Designing a minibinder against a bacterial ribosomal protein

The target is a bacterial ribosomal protein, or possibly one domain of it, with this sequence: MRGHRDLKVYQSVYRLAMEIFNESKIFPKEERYSLTDQVRRSSRSVAANIAEGYRKRRYPNMFVSKMADADSEATETQVWLDFACDCDYLSQERRDKLVSGYEEVGRMLGSMMSTPEKFKI

The starting binder has this sequence: QMEKYKKYFRDLYEFLAQFADKASPEARKALEELGKAINNPDSTLPEKMEALKKAFRSGRLDGQYVSFSGFRKELSQ

All structures and outcomes here are computational predictions, not assay results.

The first variant is F56W+F68L. The binder's Phe56, in helix 3, rests against target Thr75, and its Phe68, in helix 4, against target Thr75, Gln78 and Val79. Set against the starting design, the variant is a stronger predicted binder and is carried forward. The pose shifts, and Trp56 adds hydrogen bonds to target Asp71 and Thr75, while Leu68 touches only Thr75. The indole offers a hydrogen bond donor that phenylalanine lacks, which may help, though neither substitution is tested alone.

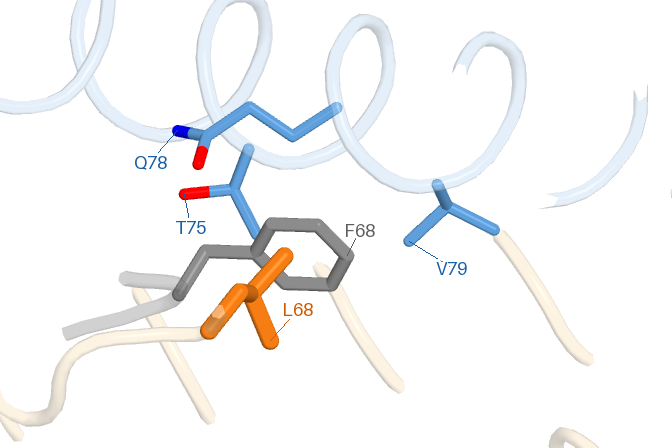
F68L near target Thr75, Gln78 and Val79, with the old binder overlaid on the new pose; the old side chain is gray, the new one orange and target residues blue. Here and below, any dashes link polar atoms that lie close in one sampled model; the text goes by what most predictions agree on, which may be fewer bonds.

Y5L+R60L replaces the binder's Tyr5, which lies against target Phe83, and Arg60, which makes a salt bridge with target Asp71 and a hydrogen bond to the Gly106 backbone. Relative to the best design so far, the pair is likely very detrimental to binding and is dropped. Leu5 still meets Phe83, and Leu60 touches Asp71 and Met113. Losing the arginine's polar bonds is a plausible cause.

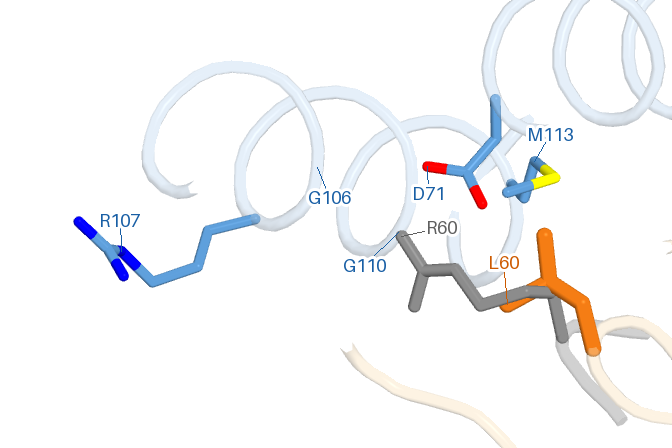
R60L beside target Asp71, Gly106 and Met113.

K4Y+R60V changes the same arginine along with the binder's Lys4, which hydrogen bonds to the backbone of target Asp86. The modelled binder may well hold the target less avidly, so neither is kept. Tyr4 settles against target Phe83 and Cys87, but Val60 makes no lasting contact, and binder residues 57 and 61 also lose contacts. Valine seems too short to stand in for arginine.

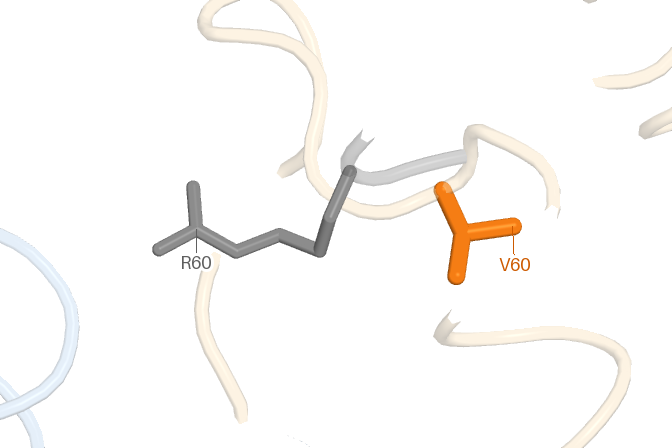
R60V, with the old binder overlaid on the new pose and no target residue close enough to draw.

M49L+R57N alters helix 3, where Met49 lies across target Glu76, Val79 and Trp80, and Arg57 hydrogen bonds to target Ser65, touches Ala68 and pairs with Asp69. The predicted outcome is a large loss of affinity, and the variant is discarded. Leu49 no longer reaches Glu76, and Asn57 trades all the arginine's contacts for a hydrogen bond to Ser72. The lost charge pair probably matters, though either change could contribute.

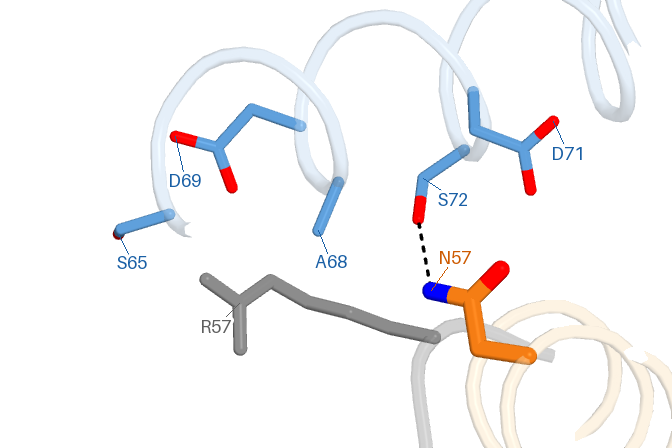
R57N near target Ser65, Ala68, Asp69 and Ser72.

Q1S+P46Q changes the binder's first residue and a proline in helix 3, neither in steady contact with the target. The variant is a stronger predicted binder and becomes the best design so far. The new residues make no steady contact either, so the interface does not explain the gain. Removing a proline might favor the helix.

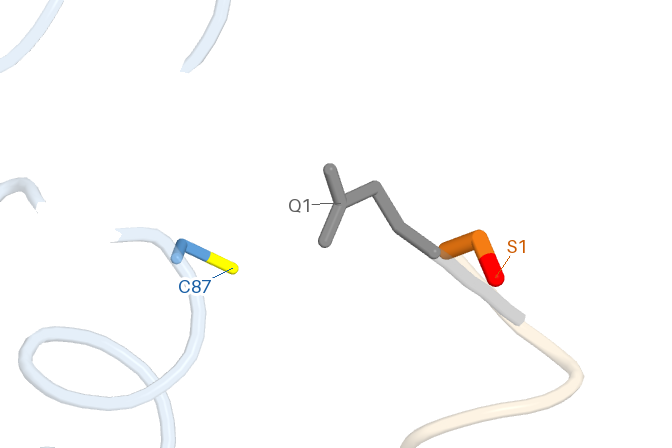
Q1S near target Cys87.

R57M changes only the binder arginine that engages target Ser65, Ala68 and Asp69. It is likely highly detrimental to binding and is not adopted. Met57 lies against target Asp71 and Ser72 instead, and the binder's Trp56 loses its hydrogen bond to Asp71. Methionine is long and flexible but neutral, which suggests that reach cannot replace a positive charge here.

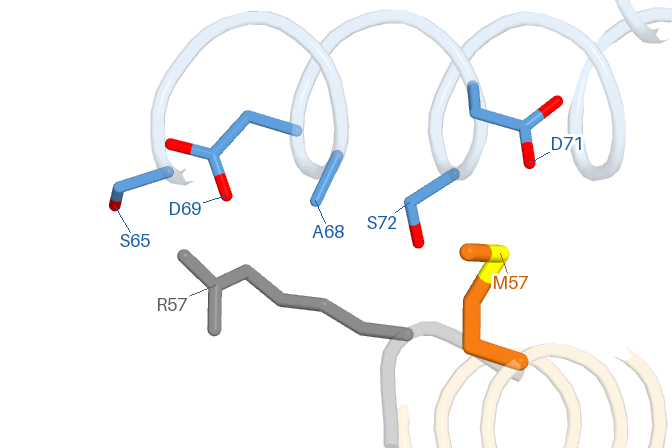
R57M among target Ser65, Asp69, Asp71 and Ser72.

M49W puts a large ring in place of the binder methionine spanning target Glu76, Val79 and Trp80. The binder is predicted to hold the target much less avidly, so methionine stays. Trp49 touches only Val79, and the binder's Leu45 comes away from target Trp80. A rigid indole apparently fits this patch poorly compared with a flexible chain.

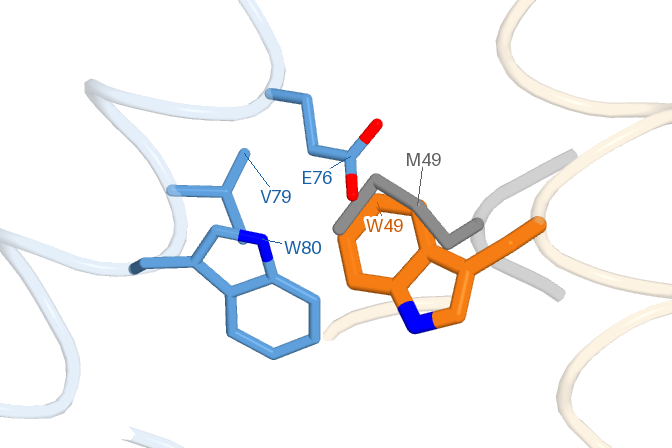
M49W beside target Glu76, Val79 and Trp80.

L45Y+M49K replaces both binder residues that cover target Trp80. The predicted outcome is a steep loss of affinity, and both are left behind. The complex has no reliable pose, so new contacts cannot be read. Extra bulk and a charge may disrupt this hydrophobic patch, but their effects cannot be separated.

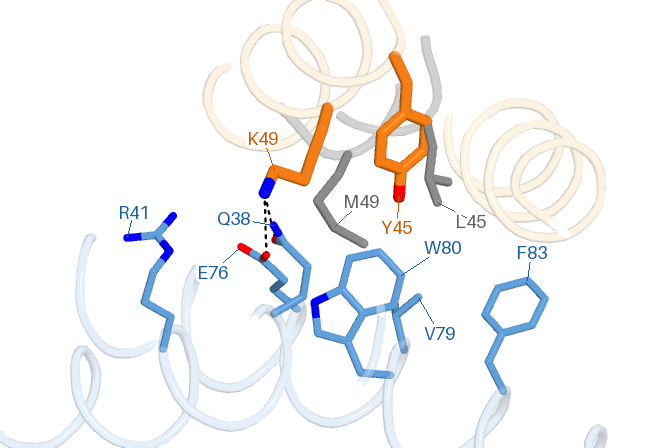
L45Y+M49K near target Glu76, Val79, Trp80 and Phe83.

R57K+L68M changes the binder's partner for target Asp69 and a leucine that only grazes target Thr75, Gln78 and Glu103. This variant is a stronger predicted binder and is carried forward. Lys57 preserves the salt bridge, a hydrogen bond to Ser65 and contact with Ala68. Met68 settles onto Thr75 and Gln78, and its backbone hydrogen bonds to Glu103, while the binder's Arg72 gains target Gln78 and Val99. Keeping the charge while seating helix 4 more closely may explain the joint gain.

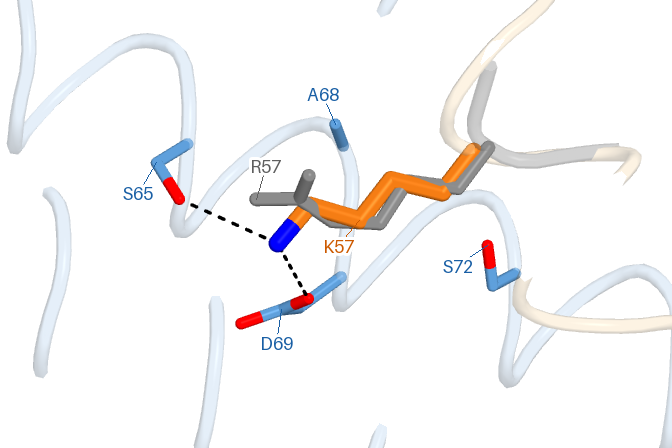
R57K near target Ser65, Ala68, Asp69 and Ser72.

K54Q+Q64L involves a helix 3 residue and a loop residue of the binder, both without steady target contact. The pair is likely detrimental to binding and is dropped. Neither new residue engages the target, but the binder's Arg72 moves from target Gln78 and Val99 toward Asp86, and its Ser69 stops packing against Glu103. Any effect seems indirect, and the contacts do not reveal its origin.

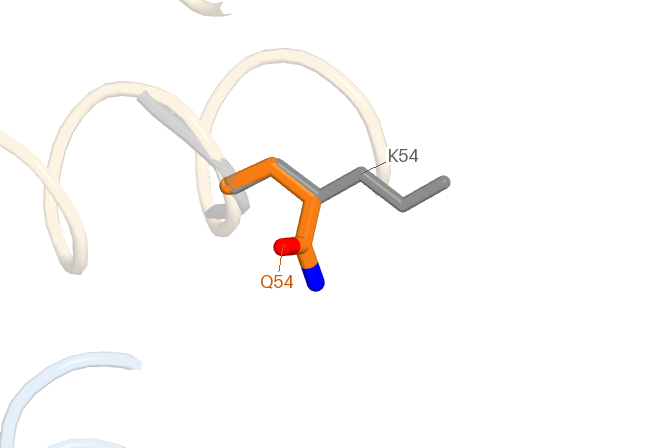
K54Q, with no target residue close enough to draw.

S69G removes a helix 4 side chain that touches and hydrogen bonds to target Glu103. The modelled binder may well hold the target just as before, and serine is retained. Gly69 keeps the backbone hydrogen bond to Glu103, suggesting that the hydroxyl adds little.

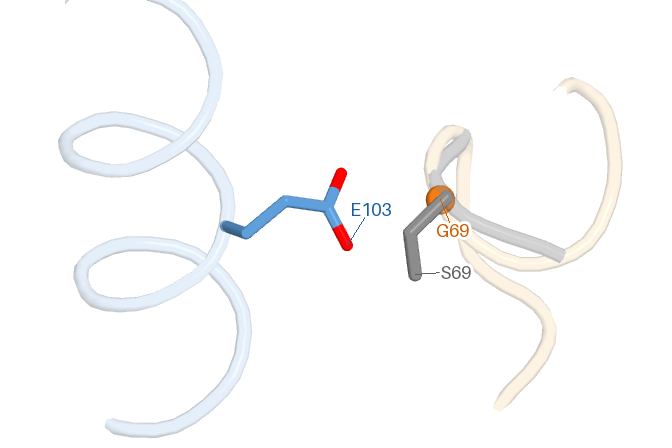
S69G beside target Glu103.

G59L adds a side chain at a helix 3 position with no steady target contact. The predicted outcome is a gain of affinity, making this the best design so far. Leu59 does not engage the target either, although the binder's Phe9 now rests on target Phe83. Leucine favors helices more than glycine does, so it may steady the binder's fold.

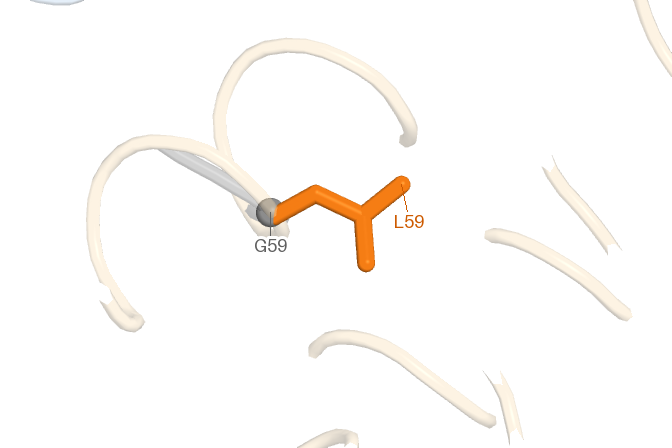
G59L, with no target residue close enough to draw.

R60Y+S69K replaces the binder arginine at target Asp71, Gly106 and Met113, and the serine at target Glu103. The variant is a weaker predicted binder and is set aside. Tyr60 touches Ala68, Asp71 and Met113 and hydrogen bonds to the Gly106 and Gly110 backbones, while Lys69 keeps the backbone bond to Glu103. As in the earlier variants at position 60, the salt bridge is gone, and added contacts apparently fail to compensate, though Lys69 may share responsibility.

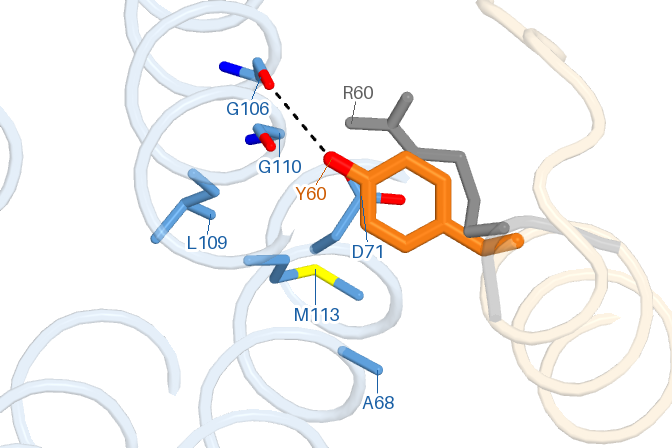
R60Y among target Ala68, Asp71, Gly106, Gly110 and Met113.

V66P changes a binder loop residue that has no steady target contact. It is likely neutral for binding and is not taken up. Pro66 also stays clear of the target, and the loop seems to accommodate its rigidity.

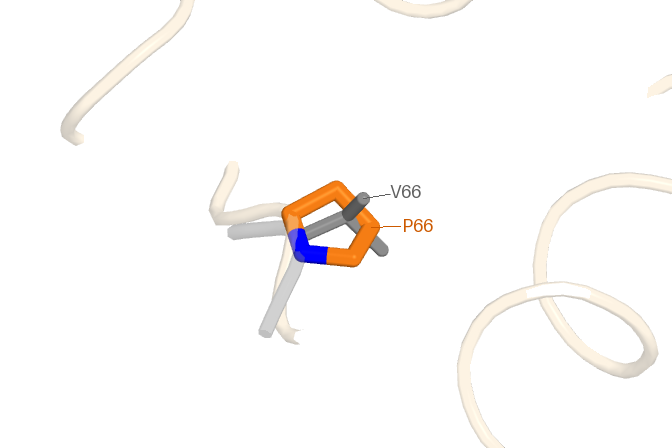
V66P, with no target residue close enough to draw.

W56H+M68K replaces the binder's Trp56, hydrogen bonded to target Asp71 and Thr75, and Met68, which lies on target Thr75 and Gln78. The binder is expected to hold the target far less avidly, so both originals stay. His56 hydrogen bonds to Ser72 and Thr75 but no longer to Asp71. Lys68 leaves Thr75 and forms a salt bridge with Asp82. That new pair evidently does not rescue the variant, perhaps because nonpolar cover around Thr75 matters more.

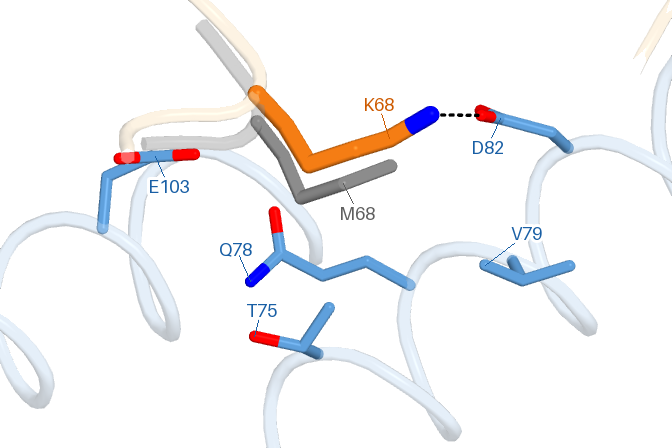
M68K near target Thr75, Gln78, Asp82 and Glu103.

K57Y exchanges the binder lysine that engages target Ser65, Ala68 and Asp69. The predicted outcome is a loss of affinity, and lysine remains. Tyr57 still hydrogen bonds to Ser65 and touches Ala68 and Asp69, but cannot form the salt bridge. Holding those contacts may explain why it costs less than methionine did, while the loss again points to charge.

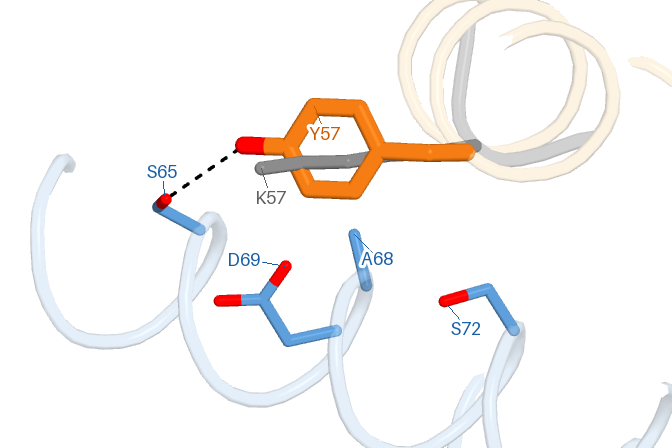
K57Y beside target Ser65, Ala68 and Asp69.

K4Q+M68E changes the binder's Lys4, resting on target Asp86, and Met68, on target Thr75 and Gln78. The variant is a much weaker predicted binder and is discarded. Gln4 has no steady contact, and Glu68 leaves Thr75 and sits near the like charge of Asp82. Repulsion may contribute, but lysine here also accompanied a large loss, so giving up nonpolar contact with Thr75 is the shared suspect.

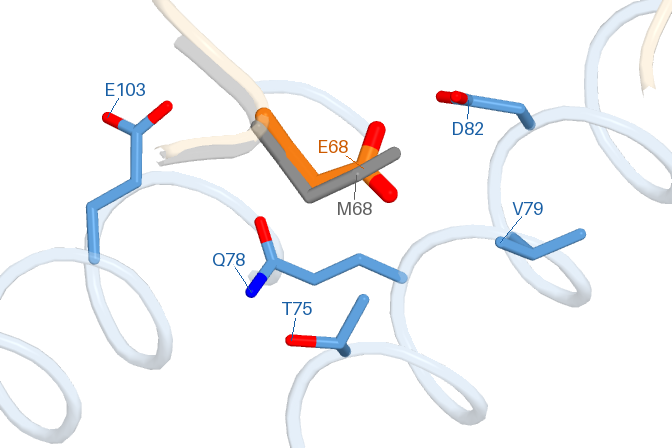
M68E near target Thr75, Gln78, Asp82 and Glu103.

Y65N+S69G changes a binder loop tyrosine that just brushes target Arg107, together with the serine at target Glu103. The pair is likely neutral for binding and is not adopted. Asn65 makes no steady contact, and Gly69 keeps its backbone bond. Since S69G alone was neutral, the tyrosine seems dispensable too.

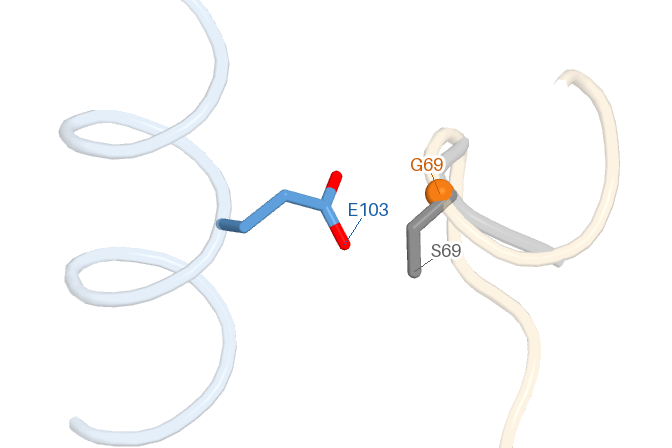
S69G next to target Glu103.

L45V+S69G shortens the binder leucine on target Trp80 and again removes the serine side chain at target Glu103. The modelled binder may well hold the target as before, so the best design so far stands. Val45 still touches Trp80 and Gly69 still bonds to Glu103, suggesting that a smaller hydrophobic residue suffices at position 45.

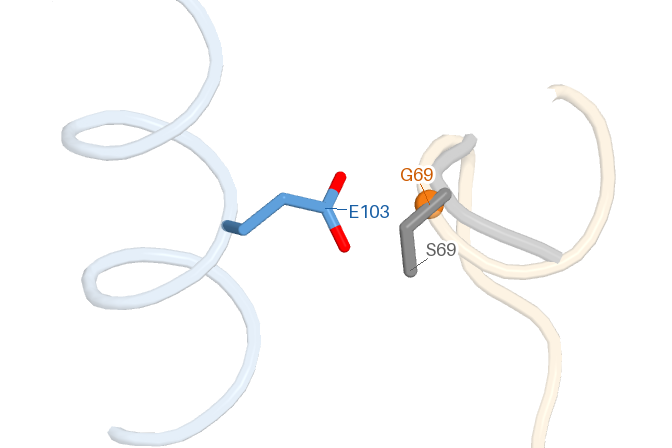
S69G facing target Glu103.

The best design overall is the one reached with G59L. It carries Q1S+P46Q+F56W+R57K+G59L+F68M, has a confidently modelled interface and is predicted to bind far better than the start. Its sequence is: SMEKYKKYFRDLYEFLAQFADKASPEARKALEELGKAINNPDSTLQEKMEALKKAWKSLRLDGQYVSMSGFRKELSQ

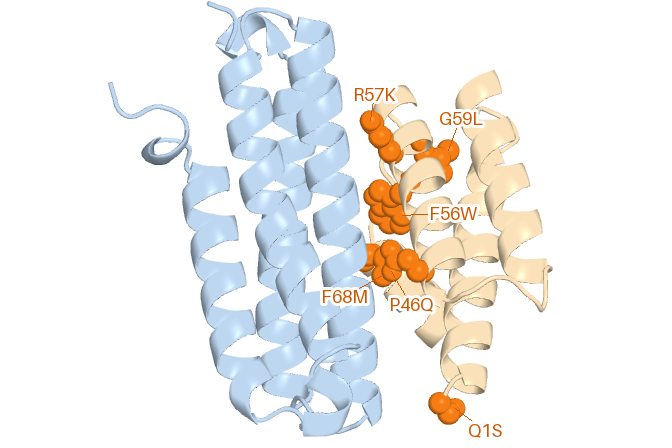
The final complex, with the target pale blue, the binder pale orange and side chains that differ from the start as orange spheres.

The predictions favor a binder whose helix 3 presents positive charges to the target's acidic residues: lysine or arginine at position 57 for Asp69, and arginine at 60 for Asp71. The binder's Lys53 and Arg72 also pair with target Glu73 and Glu76, and with Asp82, respectively, but were never varied. Neutral replacements at 57 and 60 are best avoided, even when they add contacts.

Alongside these charges, the predictions favor flexible methionine at binder position 49 and leucine or valine at 45 against target Trp80, with Trp56 and Met68 around target Thr75. The aromatic residues of helix 1 cover target Phe83, though their importance is not isolated. A bulky ring at 49 is disfavored, as are the variants carrying a charge at 49 or 68. Binder positions 65, 66 and 69 appear tolerant, and away from the interface, helix-friendly replacements for glycine, and possibly proline, in helix 3 are favored.